Biochemist: The target is a UspA-family nucleotide-binding protein from Thermoproteus.

Target sequence: MERNTIDEPAYKLAYKFRRILVPIAPTERSLNSIEVARDFYHRYGSKIVFFYVSQAGEDENRVREFLSKYANDIPYELKIEKLKNNETIASMIINEINNEFYDLIIVESRGLTGAQALLYNSISAIIALTAPTSVLILR

Starting antibody Fv, each chain numbered sequentially: VH: EVQLVQSGAEVKKPGSSVKVSCKASGYTFTNRYMHWVRQAPGQGLEWIGEINPNSGSTNYNQKFKDRATLTVDKSTSTAYMELSSLRSEDTAVYYCARPEGGPRGPPPFAIWGQGTLVTVSS VL: DIQMTQSPSSVSASVGDRVTITCKASQGVHIHLAWYQQKPGKSPKLLIYAGDGRASGVPSRFSDSGSGTDFTLTISSLQPEDFATYFCQQDFFETRTFGGGTKVEIK

Modelled complex:
């Protein structure tokens, strides 16, 4: 019988999905991102970094409470950044990706409703085309 | 050939500071975190902290947070660890270490510097 | 911070013996544990990491097992060059922590 070669693989999935960036908002649309992040944690031991871009006047405690309710069963890091002048949410996410080492970025393709339709296409599309790392787009 | 070459041994008095250097070669310096680990004589290993050489972002072991400072000089591909308010128990060999693999390779420390002995005595 | 408890602190064994070293984490670290070998006067050398990962040139007699909090390193048939101190290290949390070490002495 052939010897097991499991100790050879340079591309074991645990190593390919070691550190994952998950942009989120404290809304039901982010629940799918949290669920997928949970699955990566359970399957691969991935380090999950939730990333929230806070706009002026927003209560940042909403995102903390949201994660304490829906992600309390996994370890994670939460990064909160205030939206800077002349930046977009997409550009803030790209800045984070360029300044830290991530193996995967999980983004939702659907943005907000109505007037935000142009923005939702911009965020996921911009990240998919410009990020220097793998992108998982949730629909 | 990937190498991490550290500065030479130092003898320091209590209350002073030390700054150990670690010059990297054989890879793109900004592509991986640099870590610092120390080992007191006859003792185990103790992680001091890490620095992202691209952004300068740092994370420290809570034990060293108030006394350790990690920096890099991208132009010379050199990382630095400074430890202030030295005490006799800071006598140790100080190592720089880098994760293995490509830009996002596994975090275990596969490449180590040769070590720098820092002796703190009156 | 996560405490890593290694046992035994030392072991004396003969060439050919099976040696088992244990490492216990104070909190779950999933599979993210590494083992290092260190000989006197030398830098640590990575052996095994992240489950069944193996550093280049590490003999097959070294193996690991475990997940969560309880981990082992096994040397299936001790050789003279295996005289060294062995350390575990968790790499799951931001503050990396090492076990206290296990000195393996050849009888």

Structural biologist: All the structures and outcomes here are computed predictions, with no experimental test behind them.

Biochemist: What happens with heavy-chain P to L at position 103, plus light-chain D to F at position 52 and D to R at position 91?

Structural biologist: The variant is predicted to bind worse, so the starting design remains the incumbent. In CDR-L3, D91 forms a salt bridge with target R18, which an arginine might repel. The variant cannot be placed reliably, however, so its contacts are unknown.

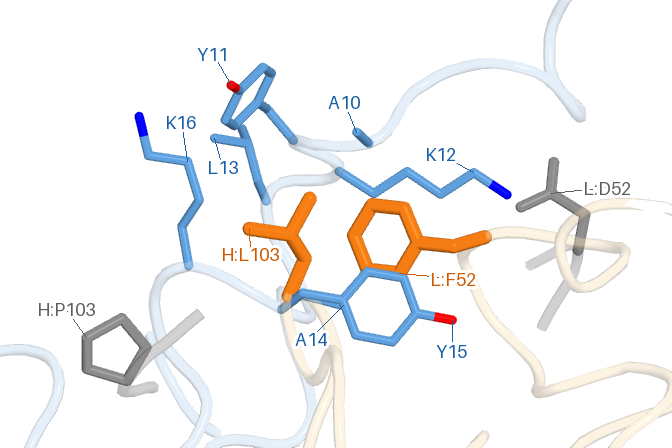
Light-chain D to F at position 52 and heavy-chain P to L at position 103 are overlaid on the earlier pose near target K12 and Y15, with old side chains gray, new ones orange and target residues blue. In every panel, a dashed line is a polar contact in that particular model; the text counts only contacts that most of the models share.

Biochemist: And heavy-chain P to D at position 106 with P to G at position 107?

Structural biologist: This CDR-H3 pair is favored by the calculation and becomes the incumbent. Position 106 trades packing against target Y15 for salt bridges with target R18 and K47. The pose shifts, and heavy-chain P108 takes over at Y15. The glycine makes little contact but may loosen the loop.

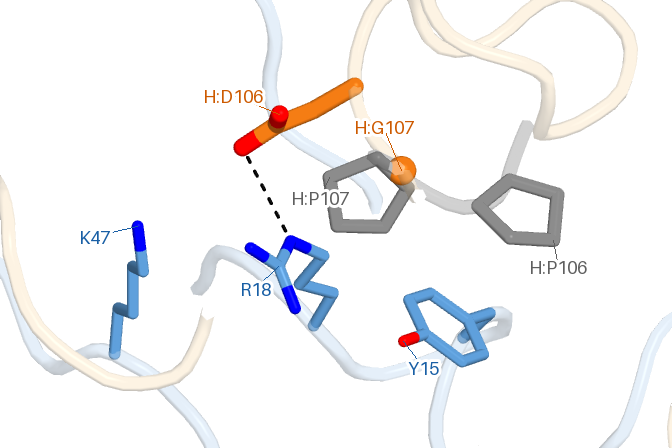
Heavy-chain P to D at position 106 and P to G at position 107 appear near target Y15, R18 and K47, with the old binder overlaid on the new pose.

Biochemist: What about heavy-chain Y to M at position 33 and G to P at position 101, with light-chain A to W at position 55?

Structural biologist: They are predicted to be tolerated, without displacing the incumbent. Methionine in CDR-H1 rests against target F101 as tyrosine does. The proline loses a backbone hydrogen bond to target Y11, and light-chain position 55 makes no lasting contact either way.

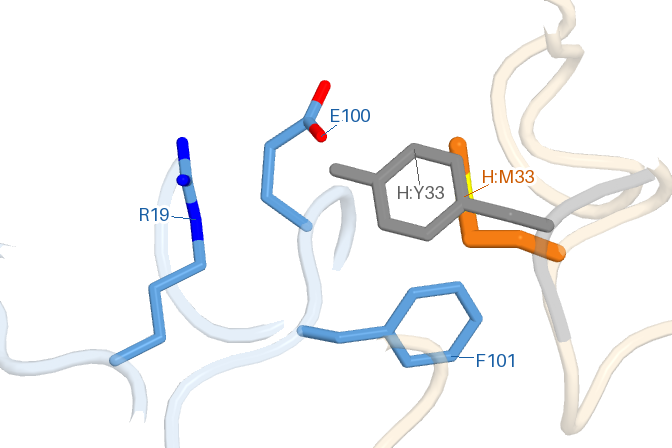
Heavy-chain Y to M at position 33 is shown with target R19, E100 and F101.

Biochemist: Suppose we take heavy-chain D to W at position 106, with light-chain D to Q at position 52 and R to Y at position 54?

Structural biologist: Expected affinity is about the same, and the incumbent stays. Tryptophan gives up the salt bridges but lies against target R18, R19 and F101, hydrogen-bonding to the F101 backbone, which may compensate. In CDR-L2, glutamine reaches target A10 while tyrosine stays clear.

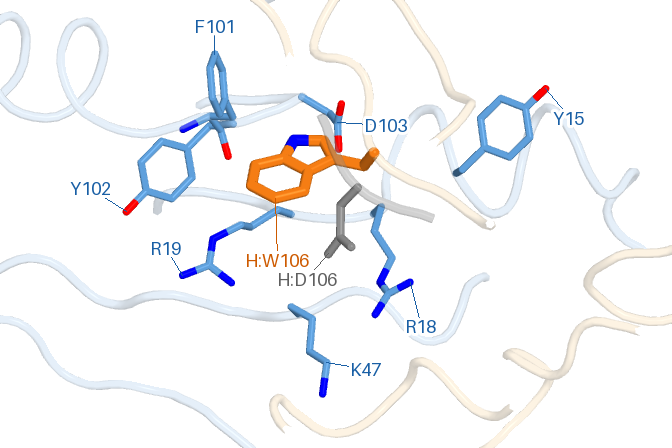
Heavy-chain D to W at position 106 is shown among target R18, R19, K47 and F101.

Biochemist: How do light-chain A to Y at position 50 and D to Q at position 52 fare?

Structural biologist: They are about level by the score and are not kept. As the pose moves, position 50 leaves target Y15 and position 52 meets it. The salt bridge from heavy-chain D106 to target R18 disappears, perhaps offset by a hydrogen bond from heavy-chain S57 to target E100.

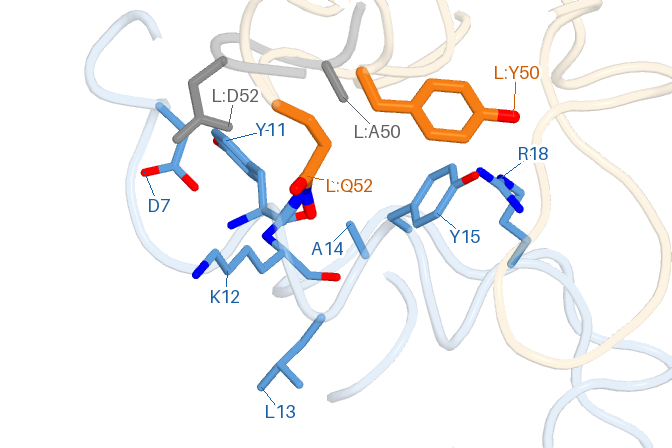
Light-chain A to Y at position 50 and D to Q at position 52 appear near target K12 and Y15.

Biochemist: And heavy-chain E to Q at position 100, D to P at position 106 and G to P at position 107?

Structural biologist: That combination is expected to reduce affinity and is dropped. Restoring the prolines returns position 106 to target Y15, without its salt bridges, and light-chain H32 loses its hydrogen bond to target R18. The glutamine has no stable partner. This supports the earlier loop change without separating its two swaps.

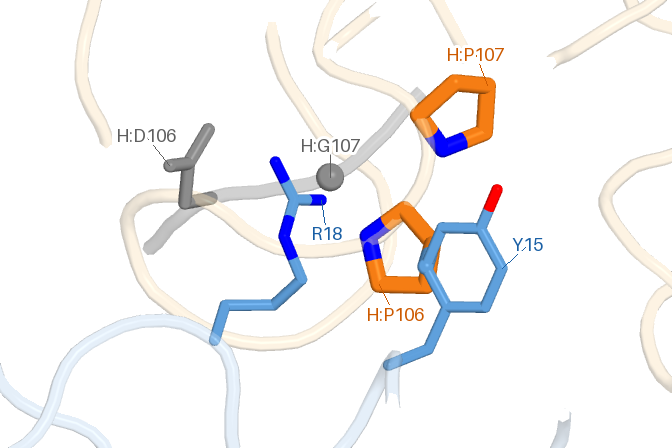
Heavy-chain D to P at position 106 and G to P at position 107 appear beside target Y15 and R18, with the old binder overlaid on the new pose.

Biochemist: What of heavy-chain Y to K at position 33 and R to N at position 104, with light-chain F to Y at position 93?

Structural biologist: The calculation has no real preference, so the incumbent holds. Lysine keeps contact with target F101 and pairs with target E100, but heavy-chain D106 loses its bridge to target R18. Position 104 still meets target D103, and position 93 still grazes target K47.

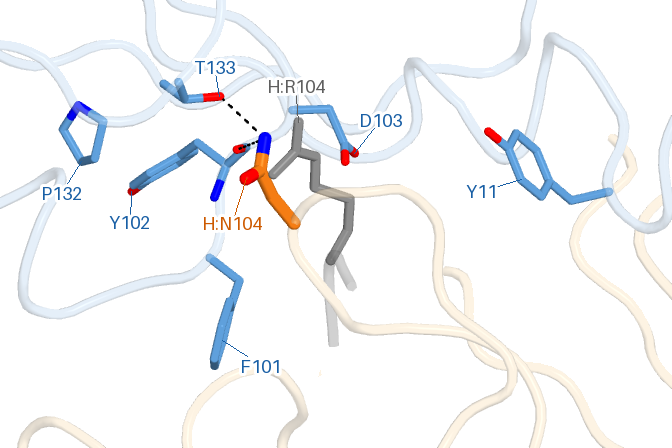
Heavy-chain R to N at position 104 is shown with target F101, Y102 and D103.

Biochemist: How about heavy-chain S to R at position 55 and A to G at position 110?

Structural biologist: Predicted binding hardly changes, and neither swap is adopted. The CDR-H2 arginine forms salt bridges with target E96 and E100 but also approaches the positive target K79, possibly cancelling the benefit. Position 110 remains out of contact.

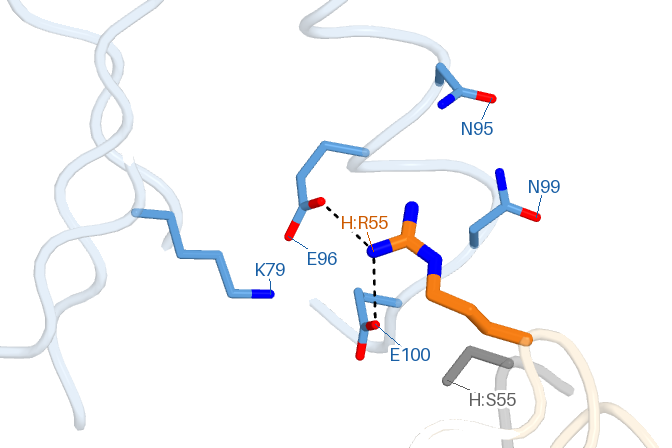
Heavy-chain S to R at position 55 is shown with target K79, E96 and E100.

Biochemist: What comes of heavy-chain G to L at position 101 with light-chain A to W at position 50?

Structural biologist: This variant is inferior by the score and is set aside. Tryptophan adds target R18 to its position's contact with Y15, but the pose moves. Hydrogen bonds vanish between heavy-chain position 101 and target Y11, and between light-chain H32 and the target Y44 backbone. The combined bulk may unseat the binder.

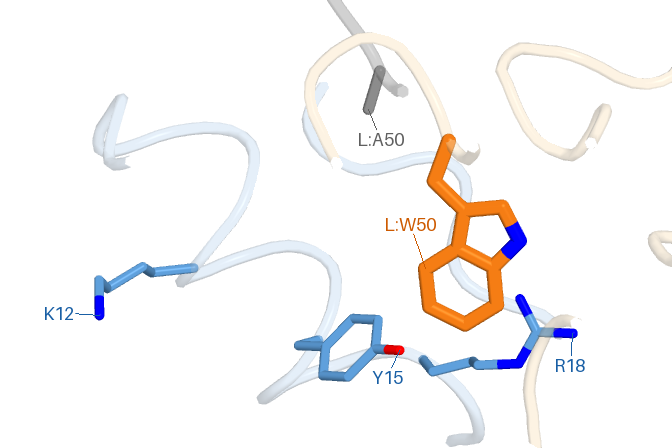
Light-chain A to W at position 50 is shown with target K12, Y15 and R18.

Biochemist: And heavy-chain Y to R at position 33 and E to S at position 100, with light-chain Y to F at position 49?

Structural biologist: These are predicted to be tolerated, leaving the incumbent in place. The framework phenylalanine keeps target Y15 and adds P9 and K12. Arginine pairs with target E100 but sits near the like charge of target R19, and heavy-chain D106 loses its bridge to target R18.

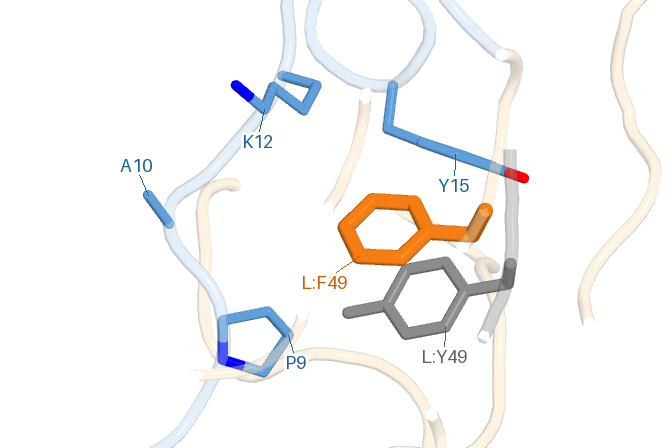
Light-chain Y to F at position 49 is shown with target P9, K12 and Y15.

Biochemist: What about heavy-chain E to V at position 100 with light-chain E to K at position 94?

Structural biologist: The variant is predicted to bind about equally well and is not retained. Valine settles against target P9. The CDR-L3 lysine replaces a like-charge approach to target E77 with salt bridges to target E77 and E100, although nearby target R19 may push back.

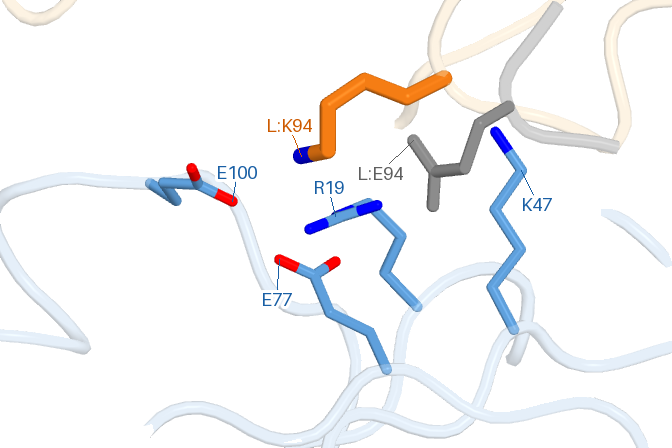
Light-chain E to K at position 94 is shown with target R19, E77 and E100.

Biochemist: How do light-chain H to Q at position 32 and D to E at position 91 do?

Structural biologist: They are predicted to be damaging, so the incumbent stands. Glutamate preserves the bonds to target Y15 and R18. In CDR-L1, though, glutamine loses histidine's packing and its hydrogen bonds to the backbone of target Y44 and G45. That is a plausible cause, but heavy-chain D106 also loses its bridge to target R18.

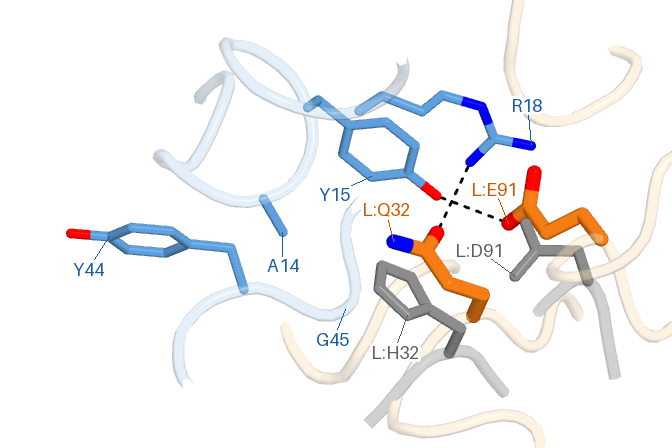
Light-chain H to Q at position 32 and D to E at position 91 appear with target Y15, R18, Y44 and G45.

Biochemist: And heavy-chain G to M at position 105 with light-chain D to L at position 91?

Structural biologist: The pair is disfavored by the calculation and discarded. Leucine cannot reproduce aspartate's salt bridge to target R18 or its hydrogen bond to target Y15. Methionine reaches target F101, but in the altered pose heavy-chain P108 and light-chain Y49 and A50 all let go of Y15.

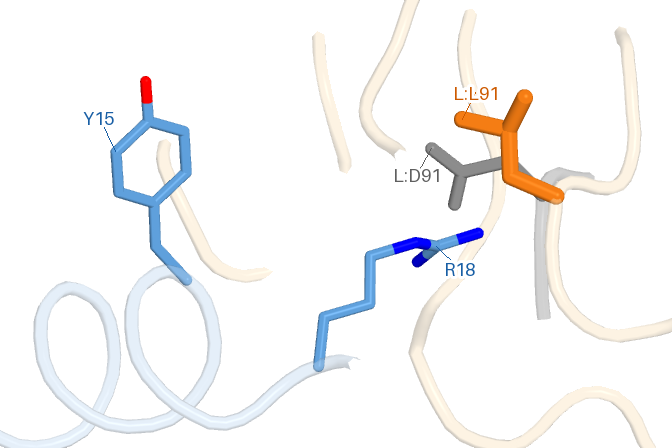
Light-chain D to L at position 91 is shown with target Y15 and R18.

Biochemist: What of heavy-chain N to Y at position 52 and G to Y at position 105, with light-chain H to I at position 32?

Structural biologist: This variant is predicted to bind worse and is not kept. No dependable pose emerges to explain why. In the incumbent, heavy-chain N52 bonds to the target N99 backbone, and light-chain H32 makes hydrogen bonds that an isoleucine side chain cannot.

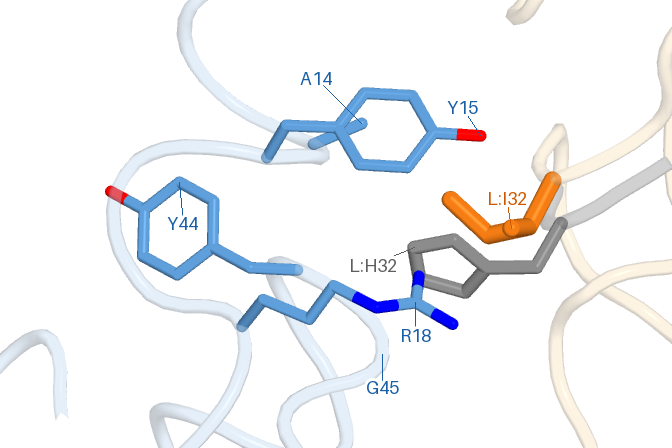
Light-chain H to I at position 32 is shown with target R18, Y44 and G45.

Biochemist: How about heavy-chain R to Y at position 32 and G to S at position 105, with light-chain F to L at position 92?

Structural biologist: It is predicted to bind far better and becomes the incumbent. The direct contacts explain little: tyrosine only brushes target F101, as arginine does, serine newly grazes target D103, and leucine keeps target G45 while losing Y41. The pose shifts, however. In CDR-H2, N54 gains packing against target F101 and a hydrogen bond to the target N99 backbone, while S57 bonds to target E100. Light-chain R96 also escapes the like charge of target K47. This reseating may account for the gain, though no single swap can be credited.

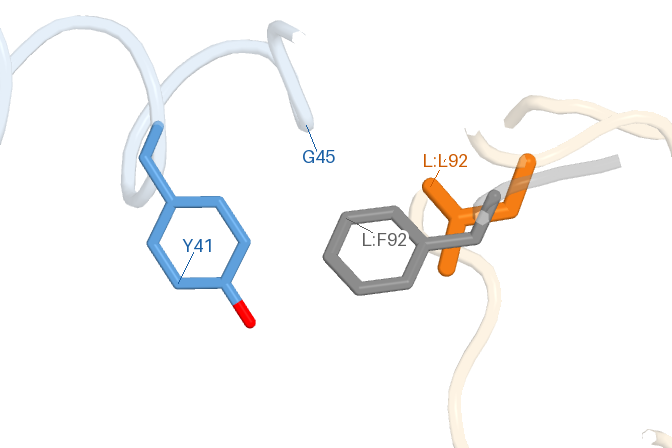
Light-chain F to L at position 92 is shown with target Y41 and G45.

Biochemist: And light-chain D to L at position 52 with D to Y at position 91?

Structural biologist: They are expected to reduce affinity sharply, and the incumbent stays. Leucine finds target Y15, but tyrosine forfeits aspartate's bonds to target Y15 and R18, making only a backbone hydrogen bond to target K47. The binder moves, and heavy-chain N54 loses target N98, N99 and F101.

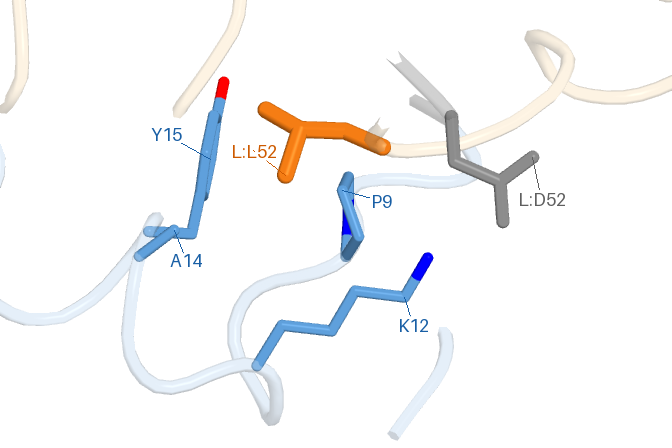
Light-chain D to L at position 52 appears near target K12 and Y15, with the old binder overlaid on the new pose.

Biochemist: Which design is best overall?

Structural biologist: It carries heavy-chain Y32, S105, D106 and G107, plus light-chain L92. It is predicted to bind far better than the start, with moderate confidence in the modelled interface.

Final sequence: VH: EVQLVQSGAEVKKPGSSVKVSCKASGYTFTNYYMHWVRQAPGQGLEWIGEINPNSGSTNYNQKFKDRATLTVDKSTSTAYMELSSLRSEDTAVYYCARPEGGPRSDGPFAIWGQGTLVTVSS VL: DIQMTQSPSSVSASVGDRVTITCKASQGVHIHLAWYQQKPGKSPKLLIYAGDGRASGVPSRFSDSGSGTDFTLTISSLQPEDFATYFCQQDLFETRTFGGGTKVEIK

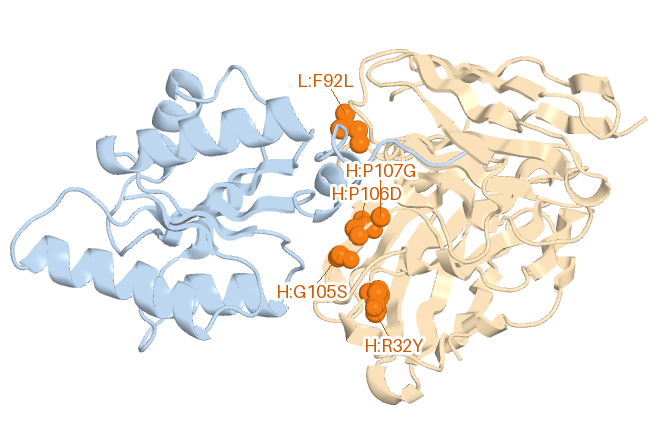
The final complex shows the target in pale blue and the binder in pale orange, with side chains that differ from the start as orange spheres.

Biochemist: So what does this target want from a binder?

Structural biologist: The predictions favor aspartate at light-chain position 91, engaging target Y15 and R18, and histidine at light-chain position 32, which joins light-chain H30 in bonding to the target backbone between Y41 and Y44. Every variant altering light-chain D91 or H32 is disfavored, although each also carries other swaps.

Target Y15 takes nonpolar packing from light-chain Y49 and A50 and heavy-chain P108. Small polar residues at heavy-chain positions 52, 54, 55 and 57 hydrogen-bond along target N98 to E100, while heavy-chain position 33 accepts several long side chains against target F101. In CDR-H3, D106 with G107 is preferred to two prolines, though tryptophan at 106 appears tolerated. Heavy-chain Y32 and S105 with light-chain L92 are favored as a set.

The calculations argue against combined bulk at heavy-chain position 101 and light-chain position 50, and show no gain from variants whose new salt bridges also bring like charges together.